Researcher: What surface of the target does this nanobody cover?

Modeller: A mostly helical, strongly acidic face of a YueH-like protein from Salinicoccus, with a hydrophobic patch among the carboxylates. All structures and binding outcomes here are computational estimates, and none has been measured.

Researcher: The target sequence is MQQTKIDIGGATAPAYIYDNDKETYIISIPYINFSLELSQALPREDAEDEIIAHLFHMMDEDECAEIAGTLMDAADKQ

The starting nanobody, numbered sequentially along its chain, is QVQLVESGGGLVQAGGSLRLSCAASGSISRLRLMGWYRQAPGKQRELVATITRTDFTVYADSVKGRFTISRDNAKNTVYLQMNSLKPEDTAVYYCRHREYKRGGYEIYWGQGTQVTVSS

Co-folded model of the target and the binder:
Amino acid sequence: MQQTKIDIGGATAPAYIYDNDKETYIISIPYINFSLELSQALPREDAEDEIIAHLFHMMDEDECAEIAGTLMDAADKQ
Amino acid sequence: QVQLVESGGGLVQAGGSLRLSCAASGSISRLRLMGWYRQAPGKQRELVATITRTDFTVYADSVKGRFTISRDNAKNTVYLQMNSLKPEDTAVYYCRHREYKRGGYEIYWGQGTQVTVSS
Repeated sequence: MQQTKIDIGGATAPAYIYDNDKETYIISIPYINFSLELSQALPREDAEDEIIAHLFHMMDEDECAEIAGTLMDAADKQ
Repeated sequence: QVQLVESGGGLVQAGGSLRLSCAASGSISRLRLMGWYRQAPGKQRELVATITRTDFTVYADSVKGRFTISRDNAKNTVYLQMNSLKPEDTAVYYCRHREYKRGGYEIYWGQGTQVTVSS
């Protein structure tokens, strides 16, 4: 399990990326009650877009894109 | 360069339906994250619906259950089916595409299409 830090509205929050049996990633951002499961078969661009789309109702698109990139950087390190 | 052309707007009575189309033209088949936004007079532009290349969709609460976003990858076109239209849906509807490039991303807007819902 990888842990990283993301910026939400000017505050730093922890995020967790769990490798589920090499098939999916489970992403958790407890501070905002966010959880998402993504296929590891997704190309990185598609995984980022899916994260962005799930975050759209909570925050600015630029924030969504930055968070998605940070999460996928952490996922790729596993 | 990618160009976005909206069509399908018009005048419709409340309870009616319209289908908007957004065609991408140019040298790109990278319709990654496409969306529809709208702006009513005196209001800020707001998200209506968005769709990913994997067909995951997100809707504003105000349109959920009435609007459906879809895409046709062969035509590089995104659709917004609008049912059970209300006067509150009156706005200019904009198609938007975001394209990641090295070192950032760019946002491309269409010219907009007017939707007017009469009571």

What happens with Arg30→Asn in CDR1 and Lys101→Ala in CDR3?

Modeller: The pair is predicted to boost binding and becomes the running best. Neither position holds a steady contact before or after. Elsewhere, binder Tyr105 settles against target Asp62, while binder Arg32 loses its salt bridge to target Glu45. The contacts don't clearly explain the gain.

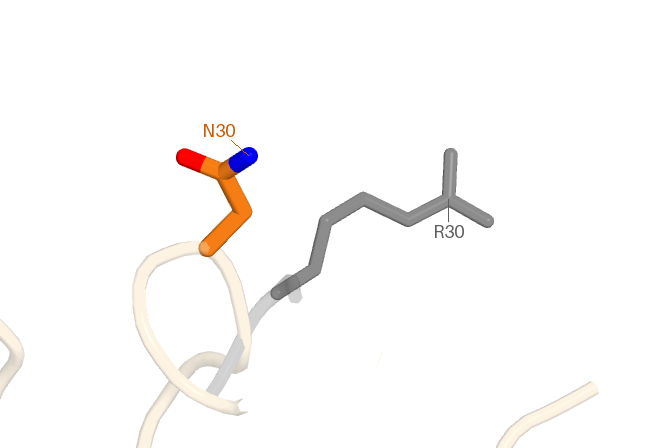
Arg30→Asn has no target residue near enough to draw; close-ups show old side chains in gray, new ones in orange and target residues in blue. Only one of the repeated predictions is pictured each time, with dashes for its possible hydrogen bonds; the text goes by what most predictions agree on, which may be fewer bonds.

Researcher: And Leu33→His in CDR1?

Modeller: The modelled interaction gets much weaker. Leucine rests against target Asp49 and Ile52, whereas with histidine the nanobody cannot be placed reliably. A polar ring may suit that partly hydrophobic spot poorly.

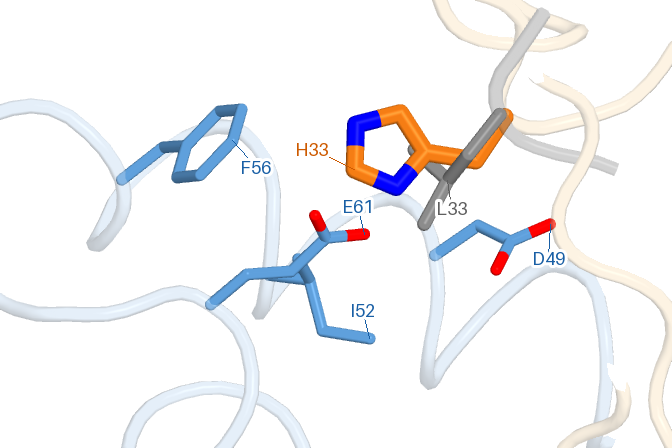
Leu33→His with target Asp49, Ile52, Phe56 and Glu61.

Researcher: What about Leu33→Ile?

Modeller: It is predicted to diminish binding, though less severely, and the placement is again uncertain. Isoleucine is just as hydrophobic but branches nearer the backbone, so shape probably matters against target Ile52.

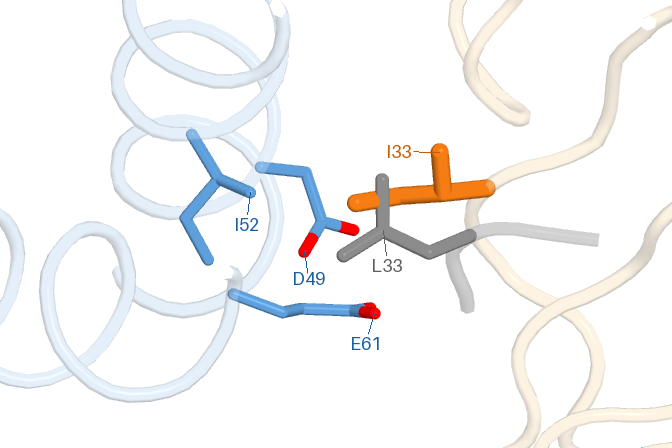
Leu33→Ile with target Asp49, Ile52 and Glu61.

Researcher: How do Arg32→Lys, Leu33→Asn and Tyr105→Leu fare together?

Modeller: Predicted binding falls sharply, with no dependable arrangement. In the running best, Arg32 hydrogen-bonds to the backbone of target Glu45 and pairs with target Asp49, while Tyr105 in CDR3 hydrogen-bonds to target Asp62. Those residues change along with Leu33, so the blame cannot be divided.

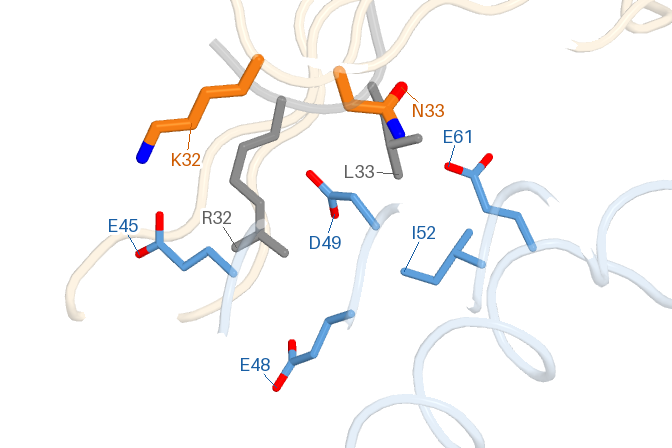
Arg32→Lys and Leu33→Asn, laid onto the earlier pose, with target Glu45, Asp49 and Ile52.

Researcher: What does Ile107→Val in CDR3 do?

Modeller: Predicted binding is essentially unchanged, so the running best stays. Isoleucine only grazes target Glu61 and the shorter valine makes no steady contact, so little seems to be at stake.

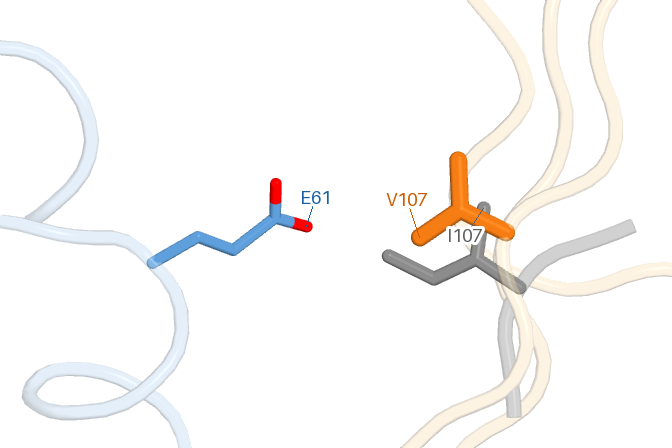
Ile107→Val with target Glu61.

Researcher: And Leu33→Tyr?

Modeller: It is predicted to diminish binding greatly, leaving the docking unclear. The bulky ring may not fit where leucine meets target Asp49 and Ile52.

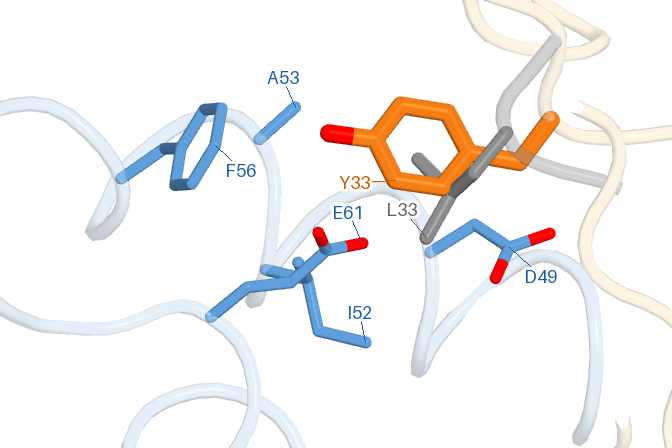
Leu33→Tyr with target Asp49, Ile52, Ala53 and Phe56.

Researcher: How about Leu33→Gln?

Modeller: The modelled interaction becomes far weaker, again without a trustworthy placement. Glutamine is close to leucine in size but brings a polar amide towards target Ile52. The site appears to need both leucine's shape and its nonpolar surface.

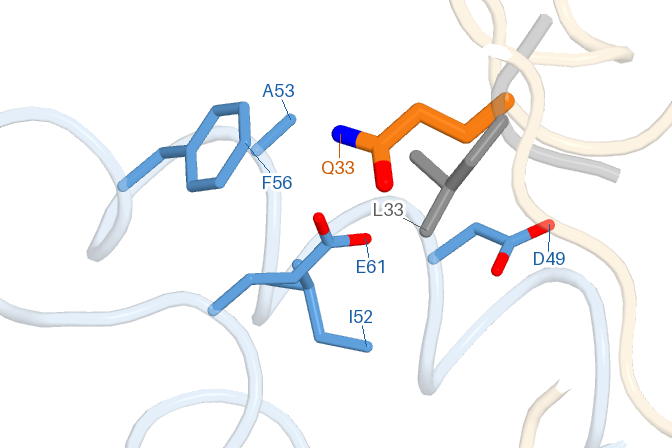
Leu33→Gln with target Asp49, Ile52, Ala53 and Phe56.

Researcher: What if Arg32→Asn accompanies Leu33→Ile?

Modeller: Predicted binding drops steeply, and no reliable complex emerges. Ile33 alone costs less, which suggests that Asn32 adds harm, perhaps because it is too short to engage target Glu45 and Asp49.

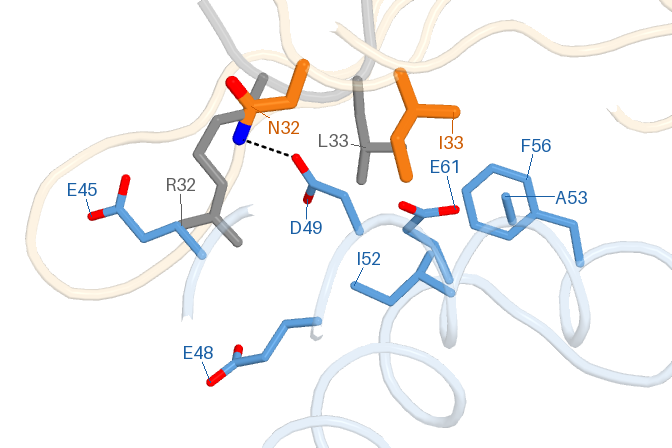
Arg32→Asn and Leu33→Ile with target Glu45, Asp49 and Ile52.

Researcher: What comes of the nanobody's Phe56→Leu in CDR2?

Modeller: The modelled interaction gets stronger, making this the running best. Phenylalanine lies against target Ala53 and His54; leucine keeps that footing and also meets target Glu50. The smaller, more flexible side chain may sit more comfortably along the helix.

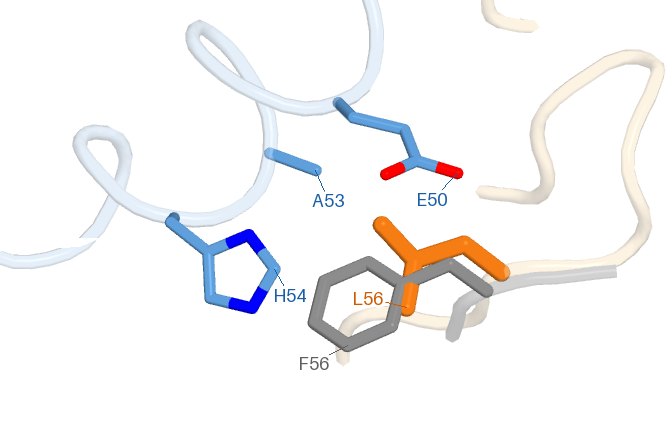
Binder Phe56→Leu with target Glu50, Ala53 and His54.

Researcher: And Arg32→His?

Modeller: This replacement is predicted to boost binding and is carried forward. Arginine's salt bridges to target Glu45, Glu48 and Asp49 give way to hydrogen bonds from histidine to Glu45 and Asp49. Binder Tyr100 also moves against those acids and hydrogen-bonds to Asp49, although CDR2 loses some contacts. A compact hydrogen-bonding ring may leave room for the tyrosine.

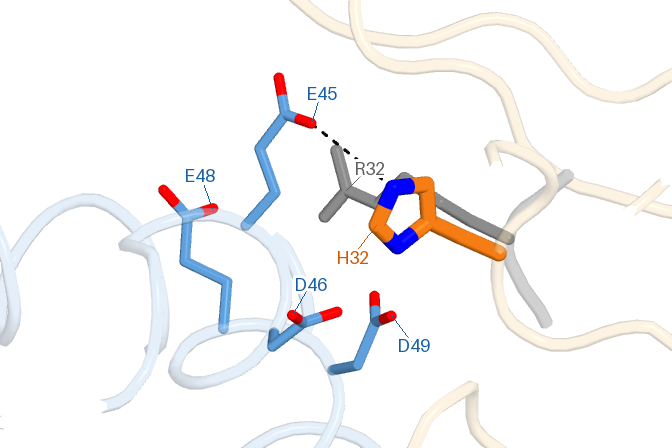
Arg32→His with target Glu45, Asp46, Glu48 and Asp49.

Researcher: What does Tyr100→Lys in CDR3 give?

Modeller: A weaker modelled interaction. Lysine merely brushes target Glu45, giving up tyrosine's broad contact and its hydrogen bond to target Asp49. Binder Tyr105 also loses its bond to target Asp62. A positive charge near acids does not guarantee a salt bridge.

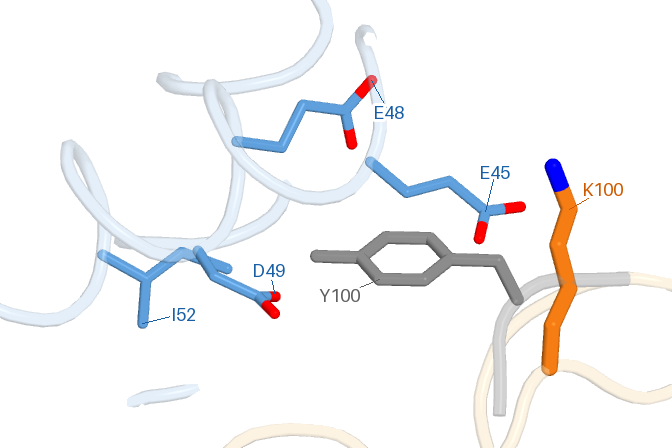
Tyr100→Lys with target Glu45, Glu48, Asp49 and Ile52.

Researcher: How does a design with His32→Arg, Arg98→Phe and Tyr100→Gly compare?

Modeller: It is predicted to boost binding and takes over as the running best. Arg32 regains salt bridges to target Glu45 and Asp49, while Gly100 gives up nearly all the tyrosine's contact. In CDR3, position 98 trades a salt bridge with target Glu61 for a ring lying against target Ile52, Phe56 and Glu61. Binder Leu33 now reaches target Ala53 and Phe56 too. Fuller burial of the hydrophobic patch is a plausible cause, but no replacement is isolated.

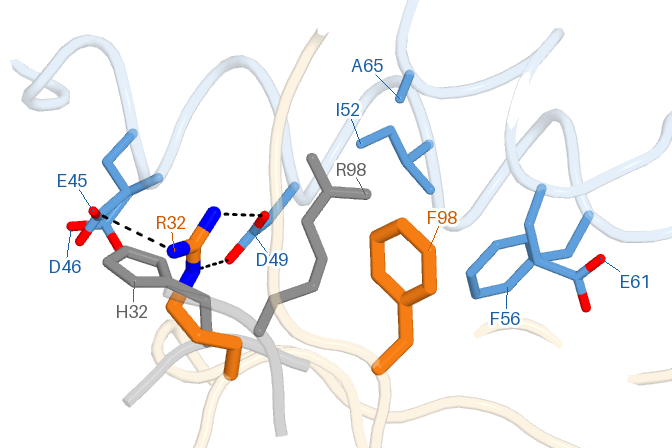
His32→Arg and Arg98→Phe with target Glu45, Asp49, Ile52, Phe56 and Glu61.

Researcher: And Arg53→Tyr in CDR2?

Modeller: Predicted binding diminishes. Arginine forms salt bridges with target Glu45 and Asp46, whereas the uncharged tyrosine only skims Asp46. Losing that charge pairing is the likely cost.

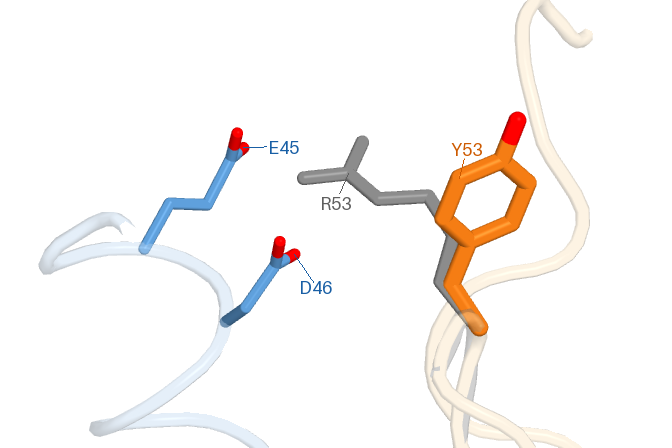
Arg53→Tyr with target Glu45 and Asp46.

Researcher: What about Thr52→Ser in CDR2 with Arg102→Glu in CDR3?

Modeller: The modelled interaction weakens greatly. Thr52 touches target Glu50. Arg102, despite sitting near the like-charged target Arg44, hydrogen-bonds to target Thr70 and pairs with target Asp73. Neither new residue keeps a steady contact, and binder Thr54 loses its hydrogen bond to Glu50. The acidic surface may repel glutamate, though serine could share the blame.

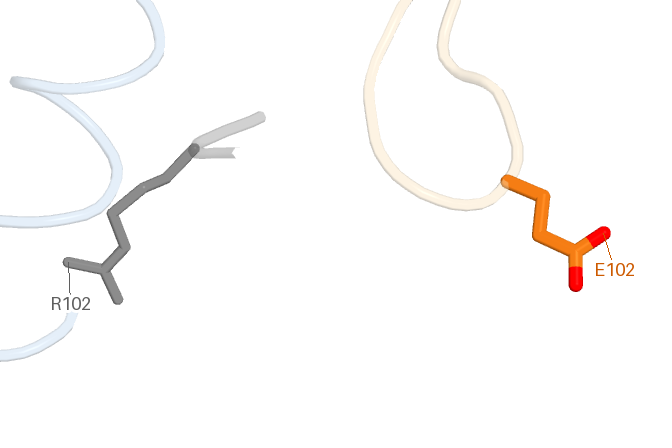
Arg102→Glu, with the old binder laid onto the new pose and no target residue near enough to draw.

Researcher: And Thr52→Ser with Ala101→Ile and Tyr105→Lys?

Modeller: That combination is predicted to diminish binding severely. Ile101 fits against target Ala65, which alanine hardly reaches, but Lys105 loses tyrosine's contact with target Glu61 and Asp62. As before, Ser52 and Thr54 let go of target Glu50. The recurrence casts suspicion on serine's missing methyl group, although that replacement never appears alone.

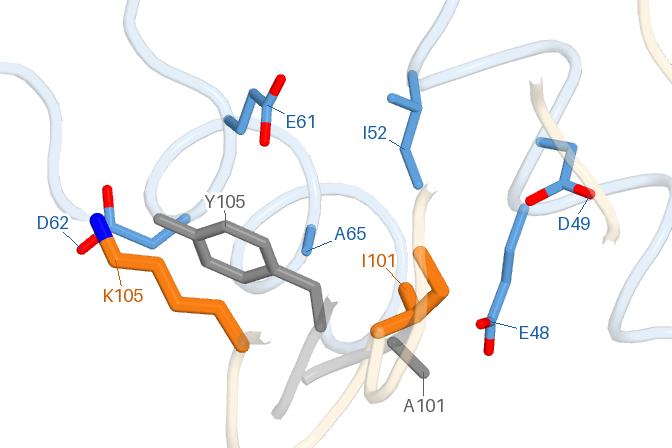
Ala101→Ile and Tyr105→Lys with target Glu61, Asp62 and Ala65.

Researcher: What does Arg53→Ser do?

Modeller: The modelled interaction gets far weaker. Serine hydrogen-bonds to target Asp46 but cannot reproduce arginine's salt bridges there and at target Glu45. Together with the tyrosine result, this points to a need for a long, positive side chain.

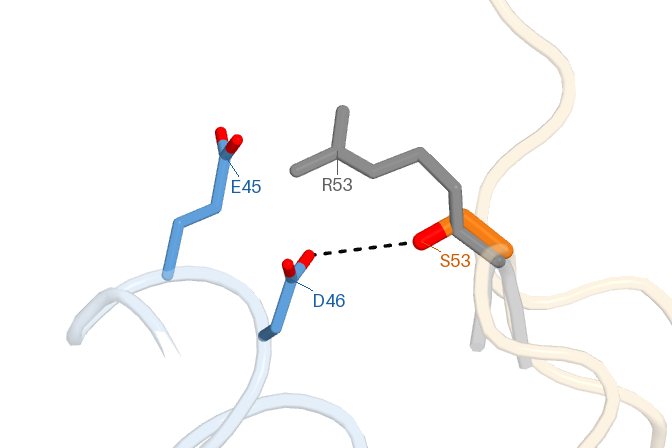
Arg53→Ser with target Glu45 and Asp46.

Researcher: Which design comes out best overall?

Modeller: The one carrying Arg30→Asn, Phe56→Leu, Arg98→Phe, Tyr100→Gly and Lys101→Ala, with Arg32 restored. Its interface is confidently modelled, and its predicted binding is far stronger than the starting nanobody's.

Its sequence is QVQLVESGGGLVQAGGSLRLSCAASGSISNLRLMGWYRQAPGKQRELVATITRTDLTVYADSVKGRFTISRDNAKNTVYLQMNSLKPEDTAVYYCRHFEGARGGYEIYWGQGTQVTVSS

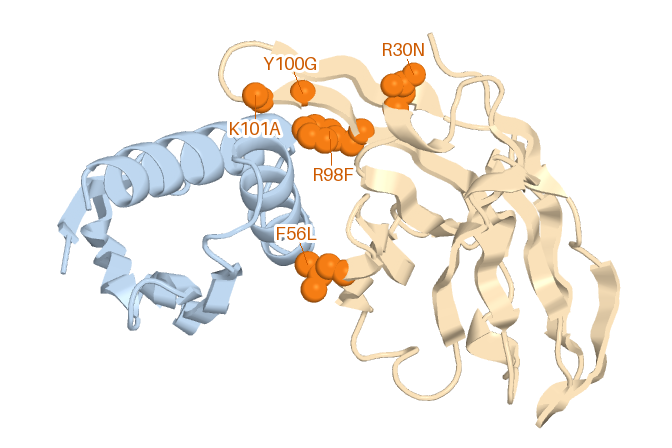
The final complex, with the target pale blue, the binder pale orange and side chains that differ from the start as orange spheres.

Researcher: So what does this target want from a binder?

Modeller: The predictions favor a hydrophobic centre with well-placed polar partners around it. Binder Leu33 and Phe98 cover target Ile52 and Phe56, although phenylalanine's own contribution is not isolated. At binder position 56, leucine is preferred to phenylalanine beside target Glu50 and His54.

Around that centre, they favor binder Arg53 against target Glu45 and Asp46, and arginine or histidine at binder position 32, depending on its neighbours, against target Glu45 and Asp49. Binder Arg96 pairs with target Glu61 but is never varied. Binder Thr52, Arg102 and Tyr105 look worth keeping, though the evidence comes only from combined replacements.

The predictions argue against polar, aromatic or beta-branched substitutes for binder Leu33, against removing the charge at binder position 53, and against adding lysine simply because the target is acidic.